# Substitutions in an antibody Fv against a Sphingomonas McjB-domain protein

The starting design is an antibody Fv with no settled position on its target in the prediction. That target is a Microcin J25-processing protein McjB C-terminal domain-containing protein from Sphingomonas, possibly a single domain of it. All structures and outcomes here are computed, and none has been checked by experiment.

Target: MPFRTLCLQQAIAARTMLARRGINSVLHLGVRDPTDTALETHAWLDVGGLNVTGYPIDPALIEVGHFV

Starting design: VH: QVQLQESGPGLVKPSQTLSLTCSFSGFSLSTRAIGVGWIRQPSGKGLEWLAYIGYGDYTEYNPSLKSRLTISKDTSKNQVSLKITSVTAADTAVYFCARDRLLTYDYWGQGTLVTVSS VL: DIQMTQSTSSLSASVGDRVTITCRASQRVDNFLAWYQQKPGKAVKLLIYYASNLQSGVPSRFSGSGSGTDYTLTISSLQQEDFATYFCQQSFSDPETFGQGTKLEIK

Predicted structure:
């Protein structure tokens, strides 16, 4: 899978629950090596710099996208 | 540092309204992703979630108790109040308030015992 | 409502033991699961949030694992101060619900 199912599923669920409470969050997507055909991926969610899901973030990950 | 403390009447007669106050410090309900929840525990039993109040005017109630519950806040006083109407002996419990930060209760008060008795 | 079941209500162990406490949800909770420690006369303490994240200030001997409906709290080397009741809690669906608790007793 291009993303670990648990981390993406967890981030999306938290984002939905926070949105119901009127709280905006940022969903991040990262990869360990974008040139590797066996892509290692991670997803994490934050609110104004506070980590919600996917913490701690491996410092070797490269963020390749985010959604506001 | 984050602290919460519950206060309540100790003893309430059946059919009356139970009023509880949570006084807190070290955070504000004007902060996004922060709220206060109420949880109770009857003697020797499990925990039961009652209500939540958070950023803005967002509130949630346990559906099984919703008709008897009212949660409110005074952000300038750092207080949250819970009222439970028409109490019975089944409402006898230790009542806790706790800070909800990003969908988890990371700080709790020590609890206040409320006994419903004639 | 999602029911949270801790099948063991009481568990006896010795200092130094590895202890495992389990929690099962009646429906999937997708890791919106926390573990709490309760001692008489003290405020309830958050140990683990989002199934596996250690709360700041909690000793590293505590860990959480699991997914879907089945979750586990592990204490890798039990200490004297770990005598307490442990609760799981789901925050995936309202009403938020708690397990009945597992009382950990030191032999």
């Amino acid at each position: 899978m291009p993303f670990r199912t648990l981390c993406l599923q967890q981030a999306i669920a938290a984002r939905t629950m926070l949105a119901r409470r009127g709280i905006n969050s940022v969903l991040h997507l990262g990869v360990r090596d974008p040139t590797d055909t066996a892509l290692e991926t991670h997803a994490w969610l934050d609110v104004g710099g506070l980590n919600v899901t996917g913490y701690p973030i491996d410092p070797a990950l490269i963020e390749v996208g985010h959604f506001v | 540092q984050v602290q919460l403390q519950e206060s309540g009447p100790g003893l309430v007669k059946p059919s009356q309204t139970l009023s509880l106050t949570c006084s807190f410090s070290g955070f504000s309900l004007s902060t996004r992703a922060i709220g206060v929840g109420w949880i109770r525990q009857p003697s020797g039993k499990g925990l039961e979630w009652l209500a939540y109040i958070g950023y803005g005017d967002y509130t949630e109630y346990n559906p099984s108790l919703k008709s008897r519950l009212t949660i409110s806040k005074d952000t300038s006083k750092n207080q949250v109040s819970l009222k439970i109407t028409s109490v019975t002996a089944a409402d006898t419990a230790v009542y806790f308030c706790a800070r909800d930060r990003l969908l988890t209760y990371d700080y709790w008060g020590q609890g206040t015992l409320v006994t419903v008795s004639s | 409502d999602i029911q949270m079941t801790q099948s063991t209500s009481s568990l006896s162990a010795s200092v130094g033991d590895r202890v495992t406490i389990t929690c099962r949800a009646s429906q999937r909770v997708d890791n919106f699961l926390a573990w709490y420690q309760q001692k008489p006369g003290k405020a309830v303490k958050l140990l683990i949030y989002y199934a596996s994240n250690l709360q700041s200030g909690v000793p590293s001997r505590f860990s959480g694992s699991g997914s879907g409906t089945d979750y586990t709290l592990t204490i890798s080397s039990l200490q004297q101060e770990d005598f307490a009741t442990y609760f799981c809690q789901q925050s995936f669906s309202d009403p938020e619900t708690f397990g009945q608790g597992t009382k950990l007793e030191i032999k």

Numbering runs sequentially along each chain and follows no antibody scheme. Binder residues are labelled VH or VL, and residues without a chain label belong to the target. Each trial starts from the best design so far and is compared with it.

## Trial 1: VH Tyr58 to Asp

Aspartate at this CDR-H2 position ranks lower than the starting design and is dropped. It exchanges a broad aromatic ring for a short, negatively charged side chain. Neither version has a reliable placement on the target, so contacts cannot explain the result.

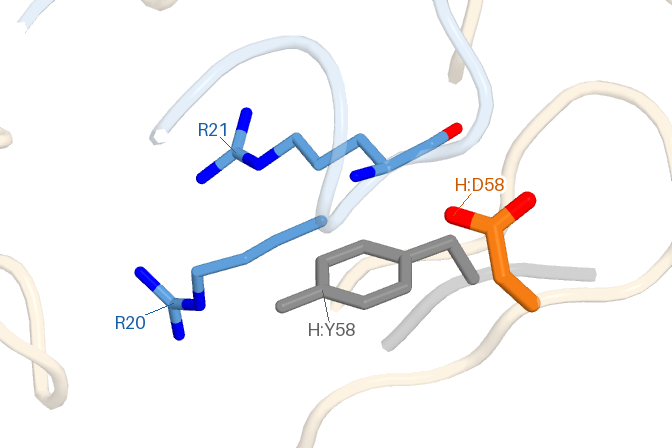
VH Tyr58 to Asp near target Arg20 and Arg21, with the old side chain gray, the new one orange and target residues blue. Throughout, dashed lines are the polar contacts of just the one model drawn; the text follows the consensus of the predictions, so the two can differ.

## Trial 2: VH Tyr58 to Asp and Arg101 to Phe; VL Phe32 to Trp and Ser91 to Ile

Combining that aspartate with more hydrophobic bulk in CDR-H3, CDR-L1 and CDR-L3 gives a predicted loss. The pose is still undefined, so extra nonpolar surface does not automatically anchor a binder. The starting design stays.

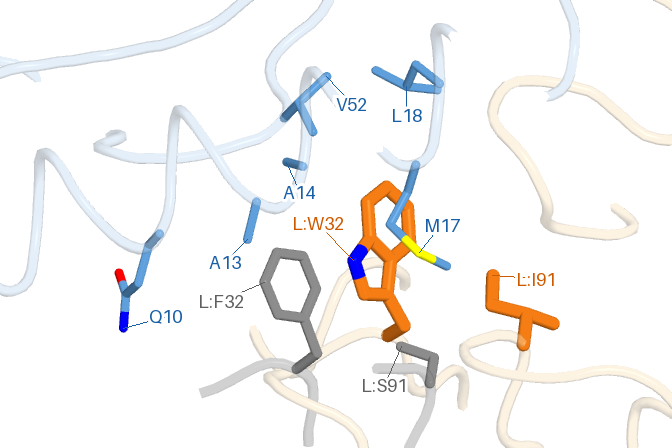
VL Phe32 to Trp and Ser91 to Ile, with target Gln10, Ala13, Ala14, Met17, Leu18 and Val52.

## Trial 3: VH Tyr58 to Gln and Leu103 to Ile

With a neutral amide in CDR-H2 and isoleucine in CDR-H3, predicted binding is essentially unchanged. Isoleucine moves leucine's branch point without adding volume. There are no trustworthy contacts to compare, and neither substitution is kept.

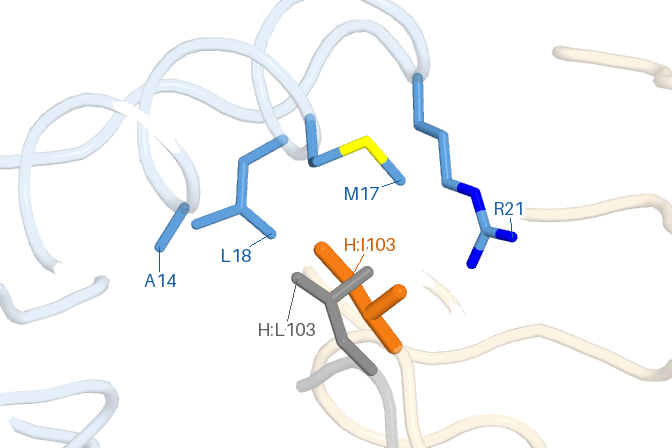
VH Leu103 to Ile, with target Ala14, Met17, Leu18 and Arg21.

## Trial 4: VH Asp100 to Tyr and Leu103 to Tyr; VL Asp30 to Thr and Tyr50 to Leu

These substitutions come out about level with the starting design and are set aside. They add tyrosines to CDR-H3, remove negative charge there and in CDR-L1, and take a ring from CDR-L2. Where the Fv sits remains uncertain, and opposing effects could be cancelling.

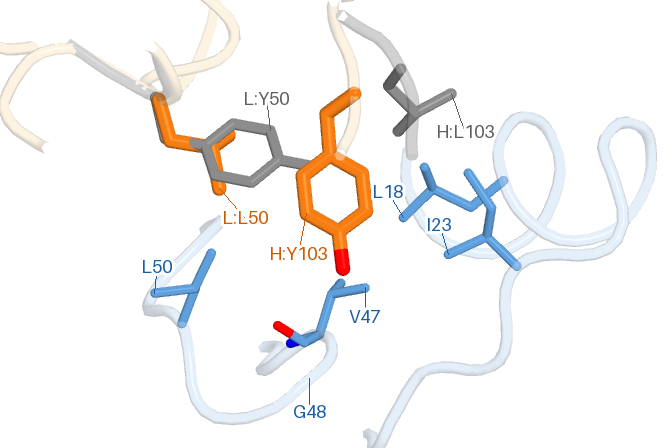
VH Leu103 to Tyr and VL Tyr50 to Leu near target Leu18, Ile23, Val47 and Leu50, with the old binder overlaid on the new pose.

## Trial 5: VH Arg32 to Ser, Tyr58 to Asp and Glu60 to Asp; VL Asn31 to Phe

Smaller side chains in CDR-H1 and CDR-H2, with a new ring in CDR-L1, come out behind in the prediction and are discarded. No dependable pose shows why. VH Asp58 may contribute, since it ranks lower on its own.

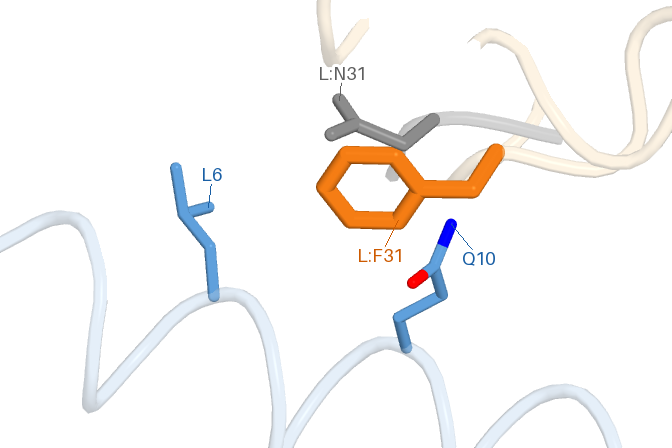
VL Asn31 to Phe, with target Leu6 and Gln10.

## Trial 6: VH Tyr58 to Gln and Asp100 to Glu; VL Arg28 to Asn and Asp94 to Tyr

This variant is expected to be a weaker binder, so the starting design remains. Besides removing a CDR-H2 ring, it lengthens a CDR-H3 acid and removes charges from CDR-L1 and CDR-L3. Its interface is too uncertain to suggest a cause.

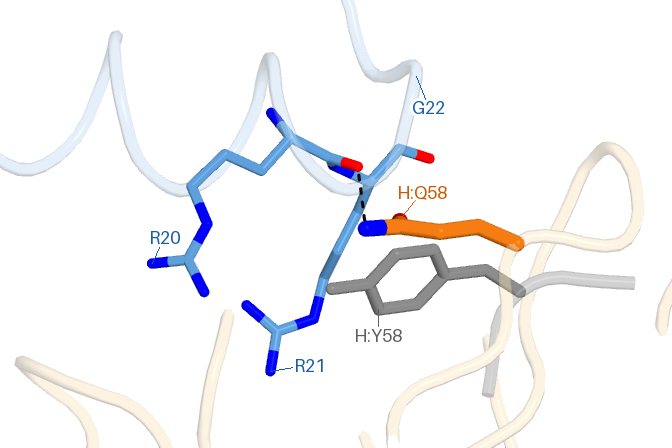
VH Tyr58 to Gln, with target Arg20, Arg21 and Gly22.

## Trial 7: VH Tyr58 to Phe, Leu102 to Tyr and Leu103 to Pro; VL Asp94 to Arg

Predicted binding is reduced by this set, which is not kept. Proline restricts the CDR-H3 backbone beside a new tyrosine, CDR-H2 loses a hydroxyl, and a CDR-L3 charge reverses. With the placement unresolved, any of these could be responsible.

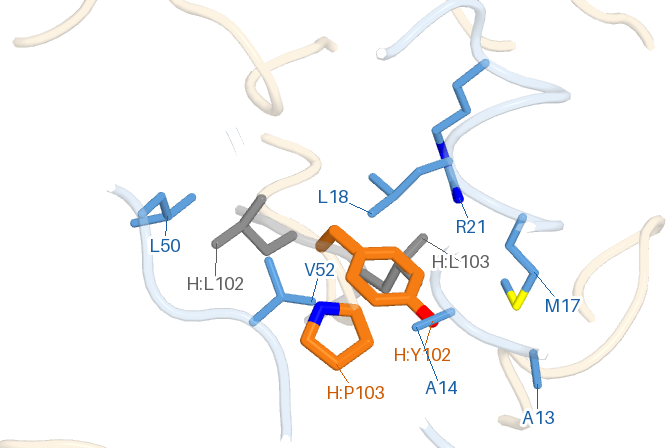
VH Leu102 to Tyr and Leu103 to Pro, with target residues including Met17, Leu18, Arg21, Leu50 and Val52.

## Trial 8: VH Leu103 to Phe

Phenylalanine at this CDR-H3 position ranks higher and gives a new best design so far. Where the leucine version has no defined pose, VH Phe103 rests against Met17, Leu18 and Arg21 on a target helix. Nearby, VH Leu102 meets the strand residues Leu50 and Val52, and VH Asp100 forms a salt bridge with Arg21.

As the only substitution, phenylalanine earns the credit. Its flat ring probably fits the nonpolar surface formed by methionine, leucine and the arginine's carbon chain better than a branched side chain does. Tyrosine brings no predicted gain here in trial 4, but its hydroxyl and the accompanying substitutions are both possible reasons.

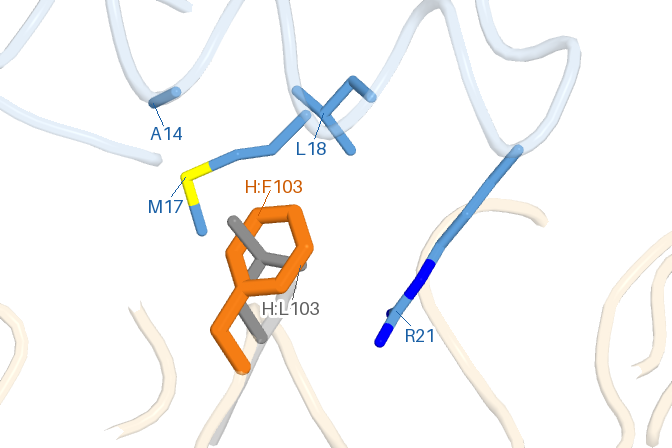
VH Leu103 to Phe, with target Ala14, Met17, Leu18 and Arg21.

## Trial 9: VH Asp100 to Glu and Leu102 to Ile; VL Asn31 to Phe and Phe92 to Leu

These changes to CDR-H3, CDR-L1 and CDR-L3 leave predicted binding about the same and are not carried forward. VH Glu100 preserves the salt bridge to Arg21, and VH Ile102 covers Leu50 and Val52 just as leucine does. VL Phe31 turns a glancing contact with Leu6 into packing, while VL position 92 stays at the fringe near Ala13 and Met17. Elsewhere, VH Phe103 reaches Ala14 and VL Asp94 loses its salt bridge to Arg20, which may amount to an even trade.

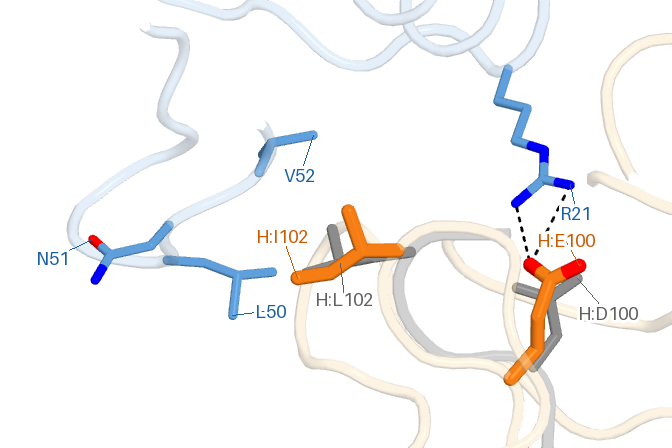
VH Leu102 to Ile and Asp100 to Glu, with target Arg21, Leu50, Asn51 and Val52.

## Trial 10: VH Gly56 to Arg, Asp100 to Glu and Leu102 to Phe; VL Val29 to Ile

This combination comes out ahead in the prediction, and all four substitutions are kept. VH Phe102 retains leucine's contacts with Leu50 and Val52 and extends to Leu18 and Val47, spanning the target's helix and strand surfaces. VH Glu100 still pairs with Arg21. VH position 56 in CDR-H2 and VL position 29 in CDR-L1 make no consistent target contact before or after.

VH Phe103 again gains Ala14 and VL Asp94 again loses Arg20, but both shifts also occur in trial 9 without a predicted gain. The wider hydrophobic reach of VH Phe102 is therefore the likeliest explanation, although it is not tested alone.

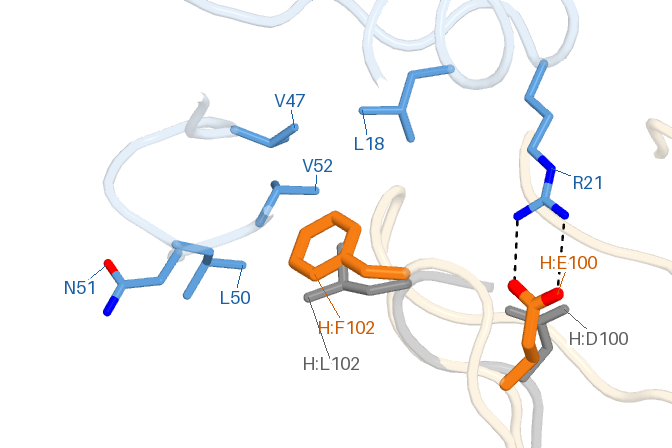
VH Leu102 to Phe and Asp100 to Glu, with target Leu18, Arg21, Val47, Leu50, Asn51 and Val52.

## Trial 11: VH Arg101 to Tyr, Phe102 to Leu and Phe103 to Leu; VL Glu96 to Thr

Rewriting this stretch of CDR-H3, along with one CDR-L3 residue, brings a large predicted loss and is rejected. The Fv no longer has a reliable pose. Beforehand, VH Arg101 only grazes Leu50 and Asn51, and VL Glu96 has no steady target partner, whereas the phenylalanines cover the nonpolar patch around Leu18. Removing those rings is the most plausible cause.

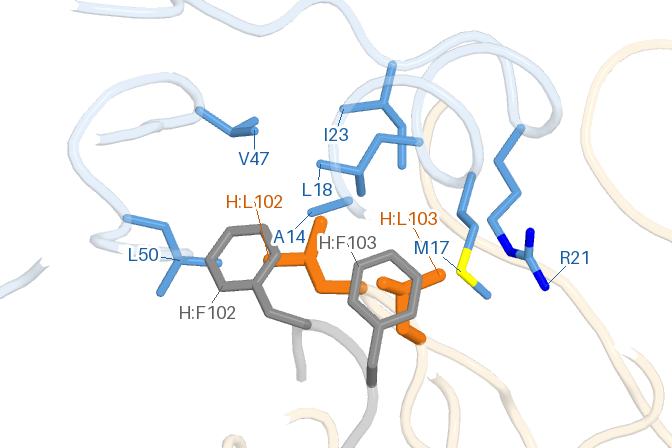
VH Phe102 to Leu and Phe103 to Leu, with target residues including Met17, Leu18, Arg21, Val47 and Leu50.

## Trial 12: VH Phe102 to Leu and Phe103 to Asp

With leucine and aspartate in place of the rings, the design ranks far lower and is dropped. The pose shifts, and VH Leu102 leaves Val47 and Leu50 to lie against Ala14, Leu18 and Val52. VH Asp103 keeps Met17 but gives up Ala14 and Leu18, forming salt bridges with Arg20 and Arg21.

VL Asp94 and VL Glu96 also gain salt bridges to these arginines, while VH Tyr52 loses its hydrogen bond to Arg21 and CDR-L1 loses contacts with Gln10. The new charge pairs apparently cannot replace the lost fit, perhaps because charged groups must shed water to pair.

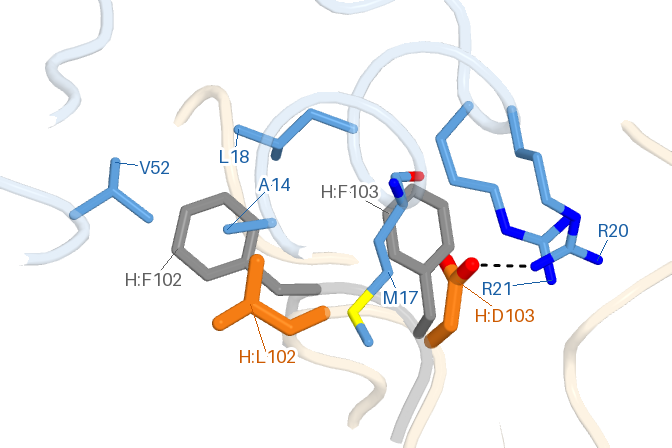
VH Phe102 to Leu and Phe103 to Asp near target Met17, Leu18, Arg20, Arg21 and Val52, with the old binder overlaid on the new pose.

## Trial 13: VH Arg101 to Tyr and Phe103 to Leu

Changing the residues on either side of VH Phe102 reduces predicted binding, and the best design so far stands. VH Tyr101 lacks even arginine's faint contacts. As the Fv shifts, VH Leu103 meets Met17, Arg20 and Arg21 but misses Ala14 and Leu18. VH Phe102 trades Val47 for Ala14, and VH Tyr52 loses its hydrogen bond to Arg21, although VH Tyr58 gains one to the Arg20 backbone. The ring at VH position 103 may thus help hold its neighbours in place, though VH Tyr101 could share the blame.

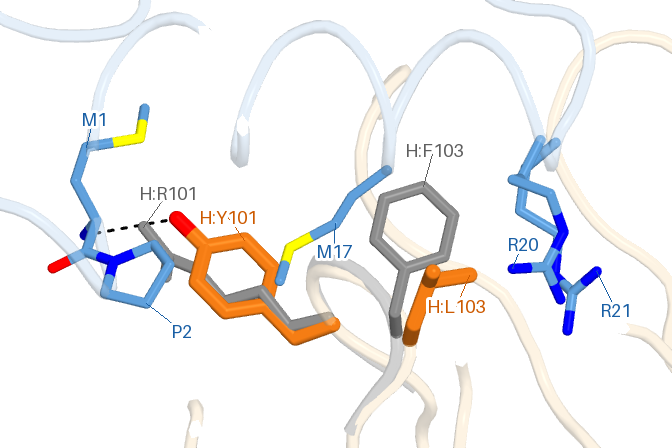
VH Phe103 to Leu and Arg101 to Tyr near target Met1, Pro2, Met17, Arg20 and Arg21, with the old binder overlaid on the new pose.

## Trial 14: VH Arg32 to Asn; VL Asp30 to Val

Predicted binding is improved with asparagine in CDR-H1 and valine in CDR-L1, and both are carried forward. VL Val30 keeps the backbone hydrogen bond that aspartate makes to Gln10 and adds packing against Gln9 and Gln10. A backbone bond can survive a side-chain swap, leaving valine free to meet the nonpolar parts of these helical glutamines.

VH Asn32 only brushes Ile23 and Val47, whereas arginine lies against Ile23. The contacts point toward valine as the helpful change, but removing either charge could also matter.

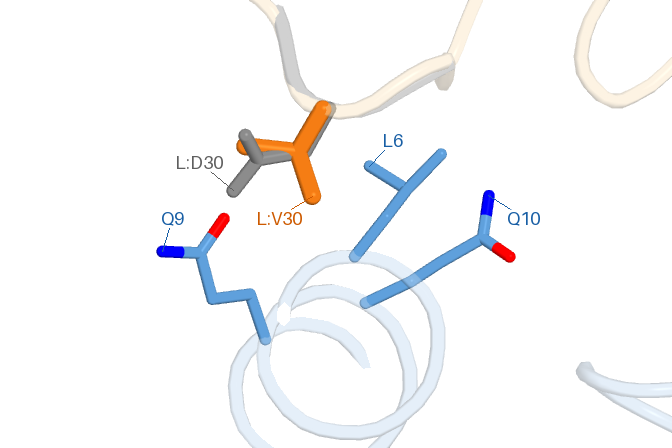
VL Asp30 to Val, with target Leu6, Gln9 and Gln10.

## Trial 15: VH Arg101 to Lys and Phe102 to His; VL Tyr50 to Phe and Phe92 to Tyr

This set comes out behind in the prediction and is not kept. VH His102 makes a hydrogen bond to the Asn51 backbone but loses phenylalanine's packing across Leu18, Val47, Leu50, Asn51 and Val52. A smaller, polar ring probably suits this largely hydrophobic patch poorly. In CDR-L2, VL Phe50 keeps Thr53 but loses Val52, which may add to the cost. VH Lys101 still skims Leu50, and VL Tyr92 still rests on Ala13.

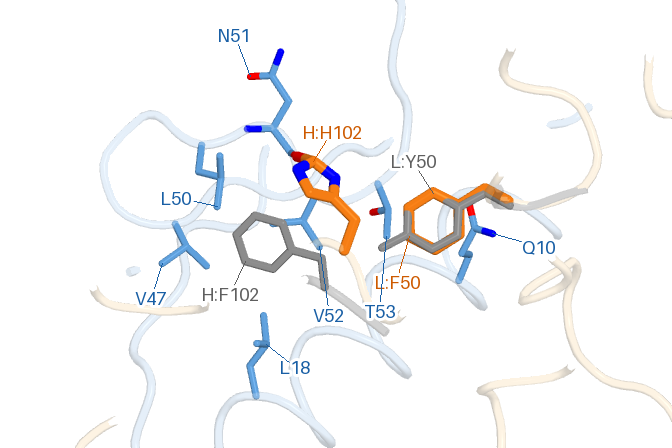
VH Phe102 to His and VL Tyr50 to Phe, with target residues including Leu18, Val47, Asn51, Val52 and Thr53.

## Trial 16: VH Phe102 to Leu and Phe103 to Leu

With both original leucines restored, the design is expected to be a much weaker binder and is discarded. VH Leu102 retains only Val47 and Leu50, and VH Leu103 loses Ala14. Also gone are the VH Tyr52 hydrogen bond to Arg21 and the packing of VH Tyr55 on Ile23 and VL Val30 on Gln9.

New salt bridges from VL Asp94 and VL Glu96 to Arg21 do not compensate, nor does VH Ala33 meeting Ile23. Because nothing else is substituted, this trial isolates the importance of the phenylalanines as a pair.

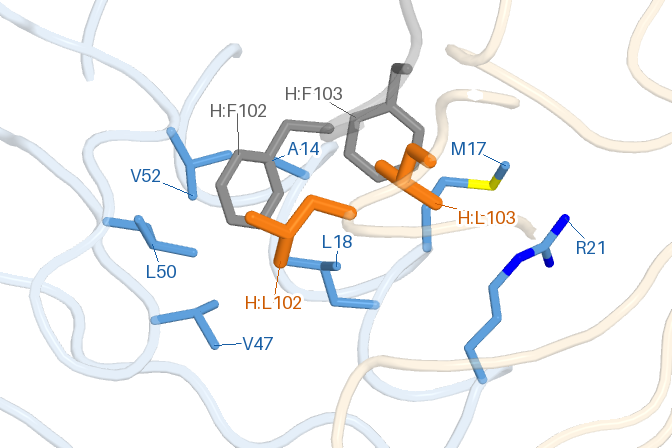
VH Phe102 to Leu and Phe103 to Leu, with target Ala14, Met17, Leu18, Arg21, Val47, Leu50 and Val52.

## Trial 17: VH Arg101 to Lys

Lysine at this CDR-H3 position ranks about the same and is not adopted. Arginine only just reaches Leu50, and lysine keeps the positive charge without any steady contact, so little seems to be at stake. This suggests that the predicted loss in trial 15 comes from its other substitutions.

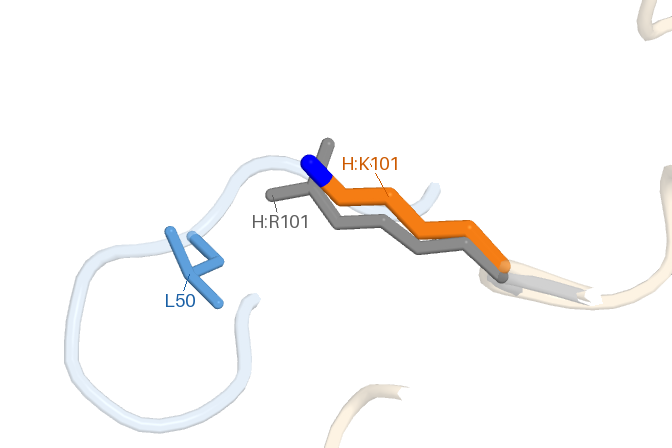
VH Arg101 to Lys, with target Leu50.

## The final design

The best design overall comes from trial 14. It carries VH Arg32 to Asn, Gly56 to Arg, Asp100 to Glu, Leu102 to Phe and Leu103 to Phe, together with VL Val29 to Ile and Asp30 to Val. It ranks far higher than the start, though confidence in its predicted interface is only moderate.

Final design: VH: QVQLQESGPGLVKPSQTLSLTCSFSGFSLSTNAIGVGWIRQPSGKGLEWLAYIGYRDYTEYNPSLKSRLTISKDTSKNQVSLKITSVTAADTAVYFCARERFFTYDYWGQGTLVTVSS VL: DIQMTQSTSSLSASVGDRVTITCRASQRIVNFLAWYQQKPGKAVKLLIYYASNLQSGVPSRFSGSGSGTDYTLTISSLQQEDFATYFCQQSFSDPETFGQGTKLEIK

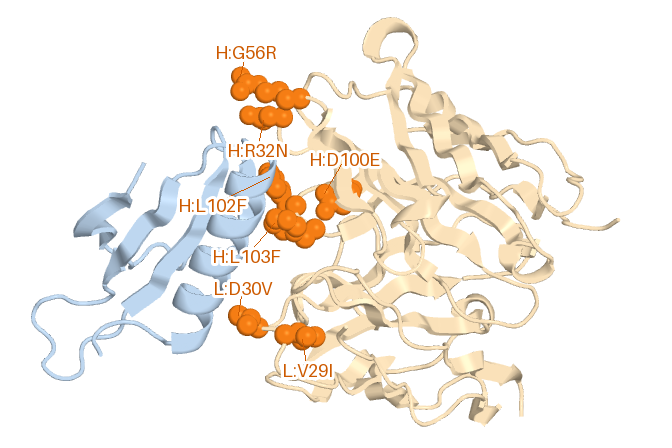
The whole final complex, with the target pale blue, the binder pale orange and side chains that differ from the start as orange spheres.

## What this target wants from a binder

Above all, the predictions favor nonpolar aromatic rings side by side in CDR-H3. VH Phe103 covers Ala14, Met17, Leu18 and Arg21 on the helix, and VH Phe102 spans from Leu18 to the strand residues Val47, Leu50, Asn51 and Val52.

Around that core, the favored design gives Arg21 an acidic partner at VH position 100 and a hydrogen bond from VH Tyr52. VH Tyr58 lies against Arg20 and Arg21, and VH Tyr55 against Ile23. Further along the helix, a small nonpolar side chain appears to suit VL position 30, and both it and VL Asn31 make backbone hydrogen bonds to Gln10. VL Phe32 and VL Phe92 cover the surface around Ala13, VL Tyr50 meets Val52 and Thr53, and VL Asn53 hydrogen-bonds to the backbone of target Tyr55. Most of these supporting positions are never varied alone, so their preferences are less certain.

The predictions disfavor replacing the central rings with smaller, polar or charged side chains, even when new hydrogen bonds or salt bridges appear. Every variant with aspartate at VH position 58 also ranks lower. On this target they favor covering the hydrophobic patch first and arranging polar contacts around it.